A binder to this N-acetyltransferase, from an unclassified Butyrivibrio, faces a surface of mixed chemistry. The site consists largely of β-strands, on which acidic side chains lie close to nonpolar ones. Covering a nonpolar group releases water favorably, whereas covering a carboxylate costs energy unless a new partner replaces the water it loses.

The target sequence is: MEADLEEKKENRIFLRRATMEDAEDLLRWRNDETTRANSFTKDVIDLDSHKKWLSKKLSQSDCHLFVMMDGDEKVGNIRVDVEGDVGEISYMIAPKKRGRGYGKKIIALVEKEMPAEVKTLIGLTLKDNKVSGRCFLANGYTASDAEDALCYSKGIN

The starting binder is a 117-residue nanobody: EVQLVESGGGLVQPGRSLTLSCAASGFFSIFREVGWYRQAPGKQRELVAAIRDGKANYADSVKGRFTISRDNAKNSIYLQMNSLRPEDTALYYCAAILGGRRNVYYWGQGTQVTVSS

Here is the predicted structure of the unmutated complex.
């Protein structure tokens, strides 16, 4: 009984490619006060600028942008910008969905979506962003201490 | 942990050559840009040479005299310094850089090069 219910819950959580229909949700998550505090860039972004940025990102072959779904609910997004064989992760969890294990899950799921030529994934965080760091470490990433950031890296494919 | 360790510095006479080496540990392959910087007493740290995607760039003051190279199999970065001048006297730092838009730097401890008679 409980094993079956947990299996059904796990099968509800998946990544799908983002579309322009996600623009307002992505912007709301990005402009949330906590999200901005944990980001390298603190500015509030307006909708028109965000839509132009999103349209460009969705058209780039070197950018993979996903929304994580839990059933019908959008719970976060993850973007991987690829240069050479290295992909850089940027992710957000919807503010009302934080603290429920989605951060660990979204990183795990995106690893399975990467094309074969991506050999390494990295994430960069502010040094005091312990929550994001724990999500990377829980997925087996190795931390290193750079001048102005922490870098988490993992070999894939 | 990523660490960069320089070696090969020393005292040499003007006109002579030195080879600086930088041994890297950790995920060396993720660094698409590597380089050498130097800092003379009382001056700011300045770029000497860098490699990004196999393309080398040099400060004007060292063009034709210095050669940077990268050996991914040995996780190493080299600086061949020929025709050394007293003005090349400085603490030389190995650097490794992540990121395309925001540069995230890893630095070595530095190796001293002194050019005098």
């Amino acid at each position: 009984m409980e094993a079956d219910l947990e299996e059904k819950k796990e099968n509800r959580i998946f990544l799908r490619r983002a579309t322009m229909e996600d623009a307002e949700d992505l912007l709301r998550w990005r402009n949330d006060e906590t999200t901005r505090a944990n980001s390298f860039t603190k500015d509030v972004i307006d909708l028109d600028s965000h839509k132009k940025w999103l349209s460009k990102k969705l058209s780039q072959s070197d950018c993979h942008l996903f929304v994580m779904m839990d059933g019908d609910e959008k719970v976060g997004n993850i973007r991987v910008d690829v240069e050479g064989d290295v992909g850089e992760i940027s992710y957000m969890i919807a503010p009302k969905k934080r603290g429920r294990g989605y951060g660990k899950k979204i990183i795990a799921l995106v690893e399975k979506e990467m094309p074969a030529e991506v050999k390494t994934l990295i994430g960069l965080t502010l040094k005091d962003n312990k929550v994001s760091g724990r999500c990377f470490l829980a997925n087996g990433y190795t931390a290193s201490d750079a001048e102005d950031a922490l870098c988490y890296s993992k070999g894939i494919n | 942990e990523v660490q960069l360790v320089e070696s090969g510095g020393g005292l040499v006479q003007p006109g002579r050559s030195l080879t600086l080496s930088c041994a890297a540990s950790g995920f060396f392959s993720i660094f698409r840009e590597v380089g050498w910087y130097r800092q003379a007493p009382g001056k700011q740290r300045e770029l000497v040479a860098a490699i990004r995607d196999g393309k080398a760039n040099y400060a004007d003051s060292v063009k034709g005299r210095f050669t940077i190279s990268r050996d991914n199999a040995k996780n190493s970065i080299y600086l061949q310094m020929n025709s050394l001048r007293p003005e090349d006297t400085a603490l030389y730092y190995c650097a490794a850089i992540l990121g395309g838009r925001r540069n995230v730097y890893y630095w070595g401890q530095g190796t001293q090069v002194t050019v005098s008679s």

All structures and outcomes described here are computed predictions about the binding interface, not measurements. Residues are numbered sequentially along each chain, without an antibody numbering scheme. Each variant is made from, and compared with, the best design so far, called the current lead.

The first mutation, G100L in the binder's CDR3 loop, is predicted to render the binder more potent at binding the target. Gly100 only grazes the target's Glu83. Leu100 rests against target residues Asp81, Val82, Glu83 and Glu88, and makes a backbone hydrogen bond to Glu88. A leucine among acids may seem misplaced, but aspartate and glutamate have methylene groups beneath their charged tips, and these probably give it a surface to cover. The G100L variant becomes the current lead.

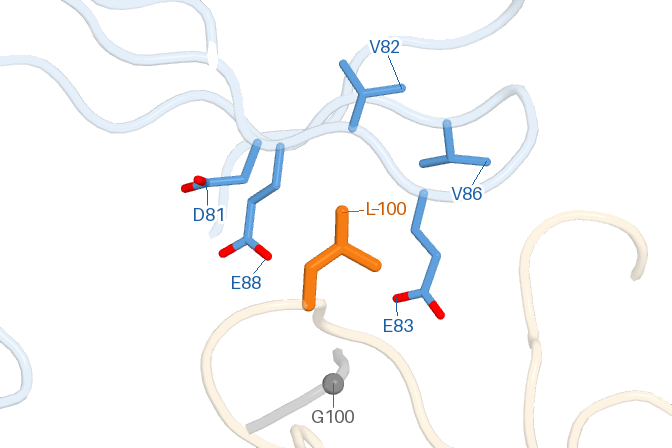
G100L is shown beside target residues Asp81, Val82, Glu83 and Glu88, with the old residue in gray, the new side chain in orange and the target's residues in blue. The close-ups each come from a single predicted structure, whose polar contacts are dashed; the description keeps to bonds found in a majority of the models.

The binder is next modified through R32G in CDR1 and L98D in CDR3, and its predicted affinity falls steeply. In the lead, Arg32 forms a salt bridge with the target's Glu83, while Leu98 lies against the target's Ile122 and Cys151. The variant cannot be placed reliably on the target, so its contacts are unknown. Removing a charge partner and bringing a carboxylate to a nonpolar patch could each be costly, and their effects cannot be separated here. Neither mutation is kept.

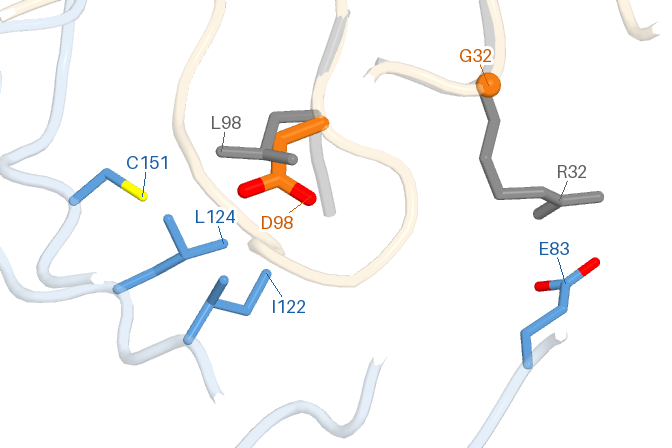
R32G and L98D are overlaid on the lead's pose, near target residues Glu83, Ile122, Leu124 and Cys151.

For binding to the target, the combination of L100G and Y105F is predicted to be detrimental. Phe105 retains the main-chain hydrogen bond that Tyr105 makes with the target's Glu147, as expected of a bond that involves no side chain. Gly100, however, has no stable contact in place of those made by leucine, and the binder's Val104 loses touch with the target's Leu124. Given the first variant, the return to glycine is the likelier cause. The lead is unchanged.

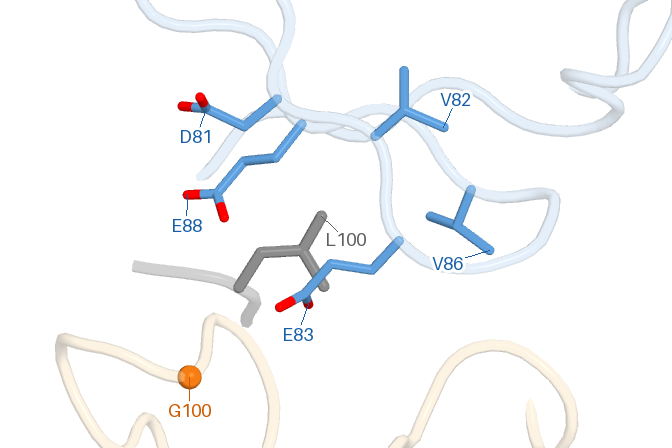
L100G is shown with target residues Asp81, Val82, Glu83, Val86 and Glu88.

Modelled engagement of the target by the Y106R variant wanes sharply. Tyr106, in CDR3, hydrogen-bonds to the target's Ser144 and lies along Ser144, Asp145 and Ala146. With arginine there, no dependable binding arrangement emerges. Although a positive charge might seem to suit Asp145, a flexible arginine apparently cannot replace the broad, rigid ring of tyrosine. Tyr106 stays.

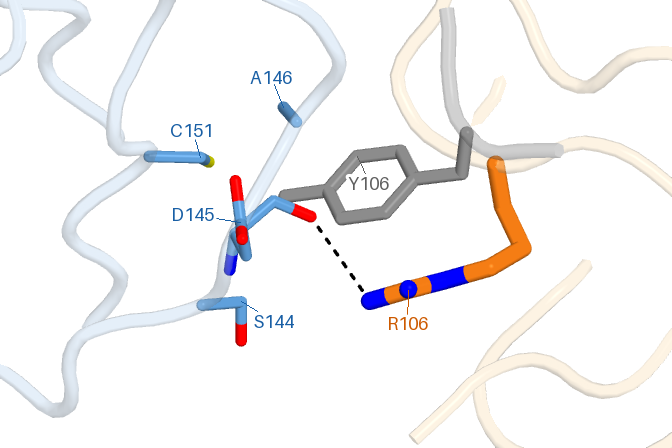
Y106R is shown with target residues Ser144, Asp145, Ala146 and Cys151.

Checked in silico, F27Y together with R102P looks like a major downgrade. Phe27 in CDR1 contacts the target's Thr142 and Ser153, and Arg102 in CDR3 leans on the target's Phe40. The variant's position is too uncertain for new contacts to be assigned. Proline restricts the backbone and may distort CDR3, while the added hydroxyl of tyrosine may be hard to accommodate. Either could be responsible, and both are set aside.

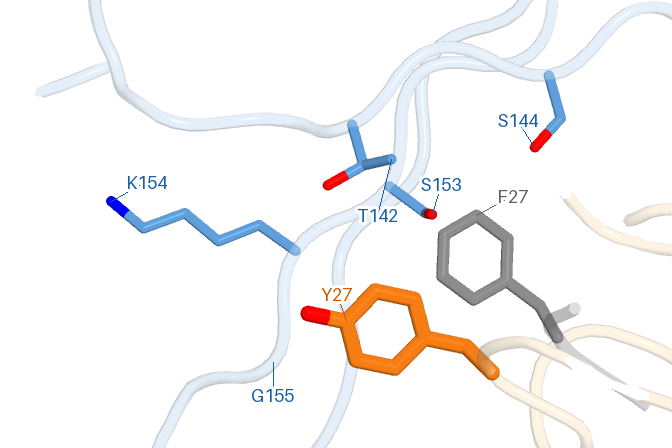
F27Y is shown with target residues Thr142, Ser144, Ser153 and Lys154.

For binding to the target, L100M combined with R101Y is computed to be beneficial. Met100 keeps the same partners as leucine, including the backbone hydrogen bond to the target's Glu88. Arg101 has mixed surroundings, forming a salt bridge with Glu88 but sitting near the target's positively charged Arg79. Tyr101 instead touches and hydrogen-bonds to the target's Lys57 and Asp81. The binder's Ile30 also gains contact with the target's Ile122.

A tyrosine hydroxyl can both donate and accept hydrogen bonds, which plausibly suits a patch of mixed charge. Because the mutations arrive together, neither can be given the credit alone. Both pass into the current lead.

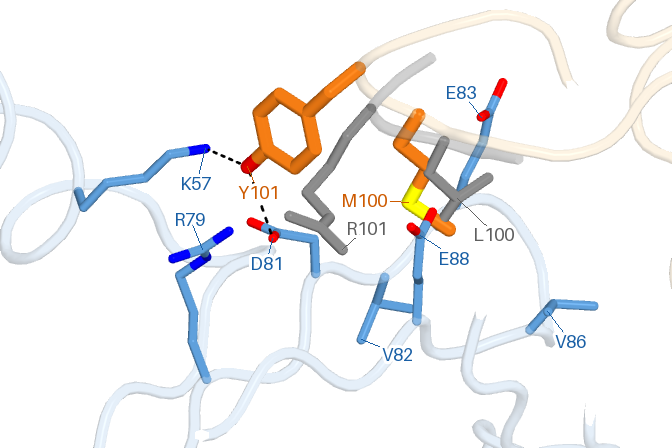
L100M and R101Y are shown with target residues including Lys57, Arg79, Asp81, Glu83 and Glu88.

L98V is expected to render the binder more potent than the current lead. In that lead, Leu98 touches the target's Leu124 and Cys151, whereas the shorter Val98 reaches only Leu124. Nearby, however, the binder's Met100 extends its contacts to the target's Val86 and Gly87. A compact side chain that is still nonpolar may let the loop settle more closely, so that a local loss brings a gain elsewhere. This variant becomes the current lead.

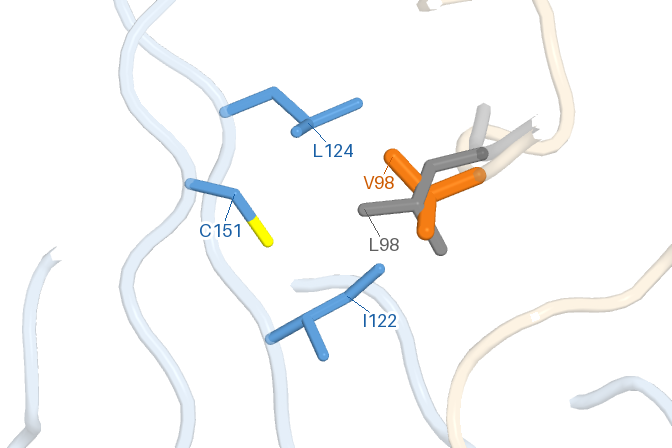
L98V is shown with target residues Ile122, Leu124 and Cys151.

When the binder is modified through V104L, its predicted affinity falls. Val104 in CDR3 sits against the target's Leu124 and Ala149. Leucine keeps both and adds Ala146, and the neighboring Tyr105 gains contact with the target's Glu147. Yet the binder's Ile30, Val98 and Met100 lose contact with the target's Thr120, Leu124 and Val86, respectively. The extra bulk seems to act as a wedge that loosens other parts of the interface. Val104 is retained.

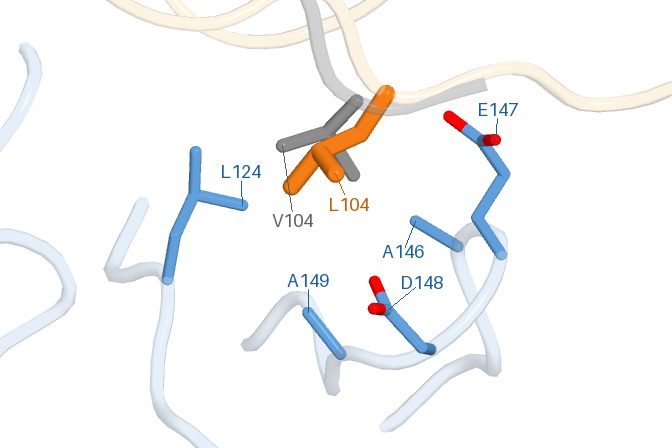
V104L is shown with target residues Leu124, Ala146, Glu147 and Ala149.

For binding to the target, M100F is predicted to be neutral. Phe100 still covers the target's Asp81, Val82 and Glu83 and preserves the backbone hydrogen bond to Glu88, although it gives up methionine's packing against Val86, Gly87 and Glu88. The position appears to accept different large nonpolar side chains so long as the shared contacts survive. With no gain, the lead keeps Met100.

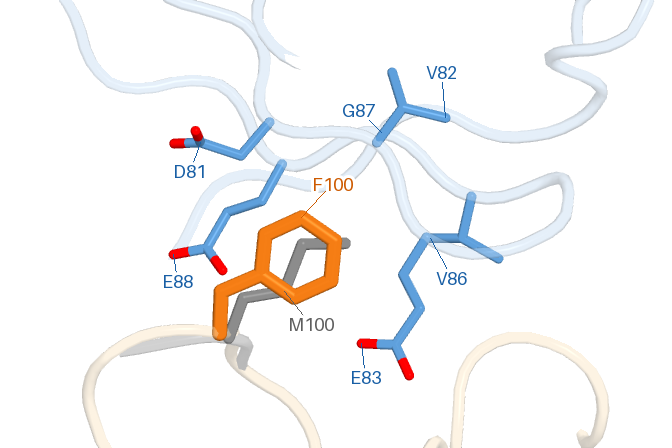
M100F is shown with target residues Asp81, Val82, Glu83, Val86, Gly87 and Glu88.

Computed engagement of the target by the R52Y variant persists essentially unchanged. In the lead, Arg52 of CDR2 forms a salt bridge with the target's Glu83, and tyrosine substitutes a hydrogen bond. The binder's Phe27 gains contact with the target's Lys154, while Val98 and Tyr101 no longer pack against the target's Leu124 and Lys57, respectively. These shifts may offset one another, or a neutral donor may simply serve Glu83 about as well as a charged one. Arg52 remains.

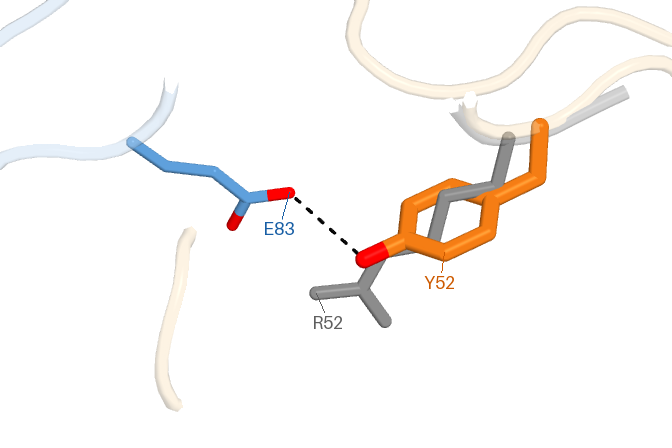
R52Y is shown with the target's Glu83.

Examined in silico, Y101D looks like a wash. The hydrogen bonds from Tyr101 to the target's Lys57 and Asp81 disappear, along with the packing of its ring. Asp101 forms a salt bridge with the target's Arg79 but lies near the like charge of Asp81, and the binder's Met100 loses the target's Val82 and Gly87. The new ion pair may compensate for these costs, and the result cautions against treating the tyrosine as essential. The lead nevertheless keeps Tyr101.

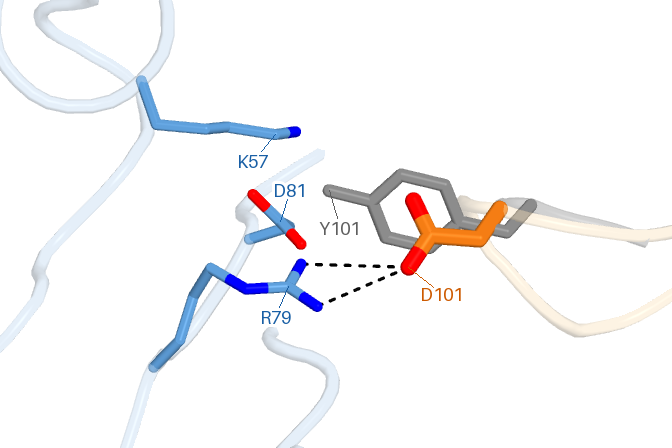
Y101D is shown with target residues Lys57, Arg79 and Asp81.

For binding to the target, G99Y paired with M100I is predicted to be very harmful. Gly99 in CDR3 lies just within reach of the target's Glu88, Ile122 and Leu124, whereas Tyr99 only brushes Glu83. Ile100 retains much of methionine's packing but loses the backbone hydrogen bond to Glu88, which now bonds to the backbone of the binder's Tyr101 and Arg102. The salt bridge to Glu83 passes from the binder's Arg52 to Arg32, Val98 leaves Leu124, and Tyr101 loses its bond to the target's Lys57. The pattern suggests a displaced loop, though this variant alone cannot show which mutation moves it. Neither is carried forward.

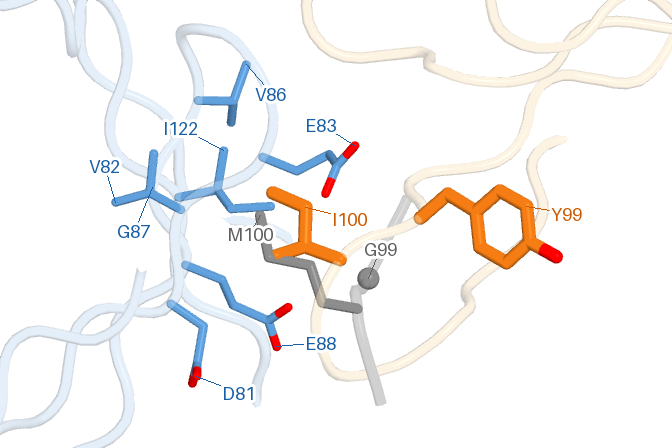
G99Y and M100I are shown with target residues including Asp81, Glu83, Val86, Glu88 and Ile122.

G99Y alone is predicted to render the binder far less potent than the current lead. Tyr99 lies against the target's Glu83, away from glycine's former neighbors, and the binder's Arg32 again forms a salt bridge there. Met100, though unmutated, loses its backbone hydrogen bond to the target's Glu88. The tyrosine is therefore sufficient for a large loss, probably because the loop needs either the small size of glycine or the backbone angles that it permits. Gly99 stays.

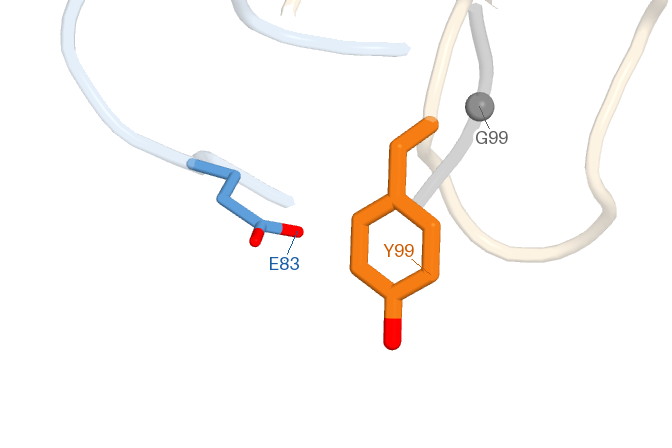
G99Y is shown near the target's Glu83, with the lead overlaid on the variant's pose.

The binder is then modified in CDR1 through I30D and R32L, and its computed affinity drops greatly. Ile30 covers the target's Thr120 and Ile122, whereas Asp30 leaves them and hydrogen-bonds to the target's Ser153. Leu32 touches the target's Glu83 as arginine does, but offers no complementary charge. Lost nonpolar packing is one reasonable explanation, and a more negative loop facing an acidic surface is another. The lead keeps Ile30 and Arg32.

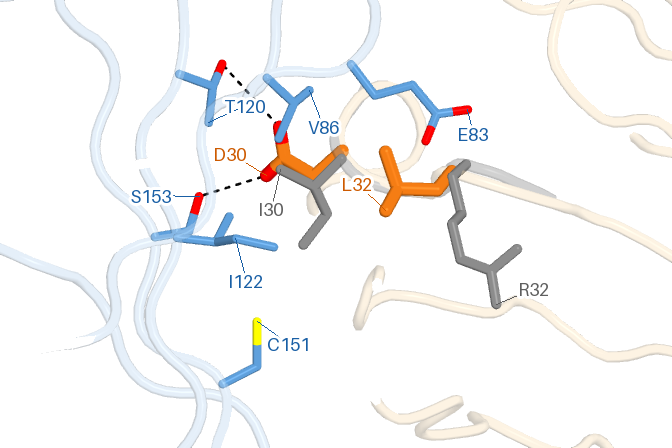
I30D and R32L are shown with target residues including Glu83, Thr120, Ile122 and Ser153.

For binding to the target, Y106S is modelled as strongly detrimental. Serine retains a hydroxyl, but it is probably too short to reproduce tyrosine's hydrogen bond to the target's Ser144 or to cover Asp145 and Ala146. No trustworthy complex is obtained to confirm this. Since both the long arginine and the small serine fare badly, the aromatic ring is likely to matter, and Tyr106 is again retained.

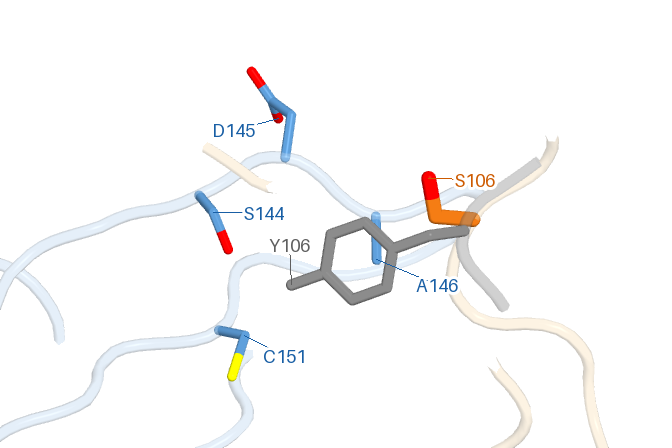
Y106S is overlaid on the lead's pose, near target residues Ser144, Asp145, Ala146 and Cys151.

Predicted engagement of the target by the variant carrying I30W and G99F wanes severely. Large rings replace both the isoleucine that fits against the target's Thr120 and Ile122 and the glycine that skims Glu88, Ile122 and Leu124. The variant finds no convincing position on the target. The G99Y result makes Phe99 a suspect, although Trp30 may also crowd the interface. Neither mutation is adopted.

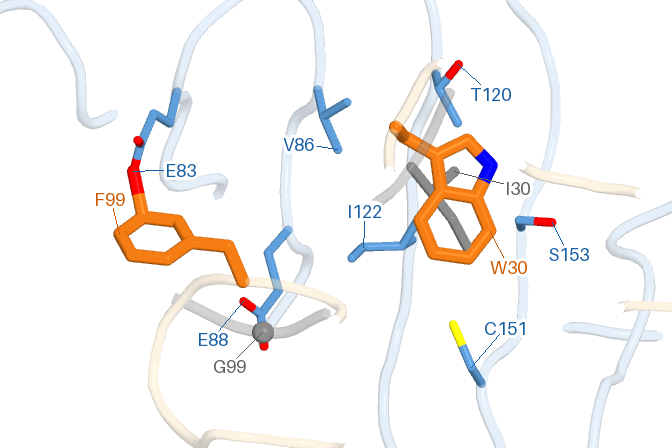
I30W and G99F are shown with target residues including Glu83, Glu88, Thr120 and Ile122.

The best design overall differs from the start by L98V, G100M and R101Y: EVQLVESGGGLVQPGRSLTLSCAASGFFSIFREVGWYRQAPGKQRELVAAIRDGKANYADSVKGRFTISRDNAKNSIYLQMNSLRPEDTALYYCAAIVGMYRNVYYWGQGTQVTVSS

It is predicted to bind far better than the starting nanobody, although confidence in its modelled interface is only moderate.

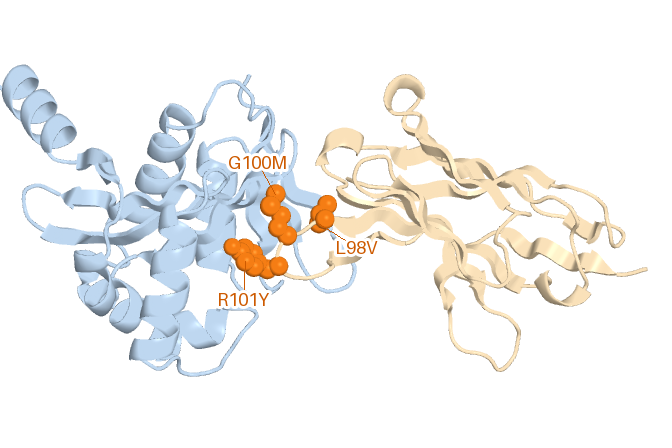
The final complex is shown with the target in pale blue, the binder in pale orange, and the binder's Val98, Met100 and Tyr101 side chains as orange spheres.

For this target, the predictions favor a binder whose CDR3 fits closely against the strands. Binder position 100 does best with a sizeable nonpolar side chain, such as methionine or phenylalanine, lying across the target's Asp81 to Glu83 while the backbone bonds to Glu88. Glycine is favored at position 99, valine over leucine at 98 and 104 beside the target's Leu124, and tyrosine at 106 along the target's Ser144 to Ala146. The polar contacts allow more freedom, with tyrosine or aspartate serving at 101 and arginine or tyrosine at 52. The binder's Phe27, Ile30, Arg32 and Arg102 are worth keeping, although the evidence for them comes only from paired mutations. The predictions disfavor glycine at 100, an aromatic ring at 99, extra bulk at 104 and loss of the ring at 106, and, less certainly, any carboxylate directed at the nonpolar patch around the target's Ile122.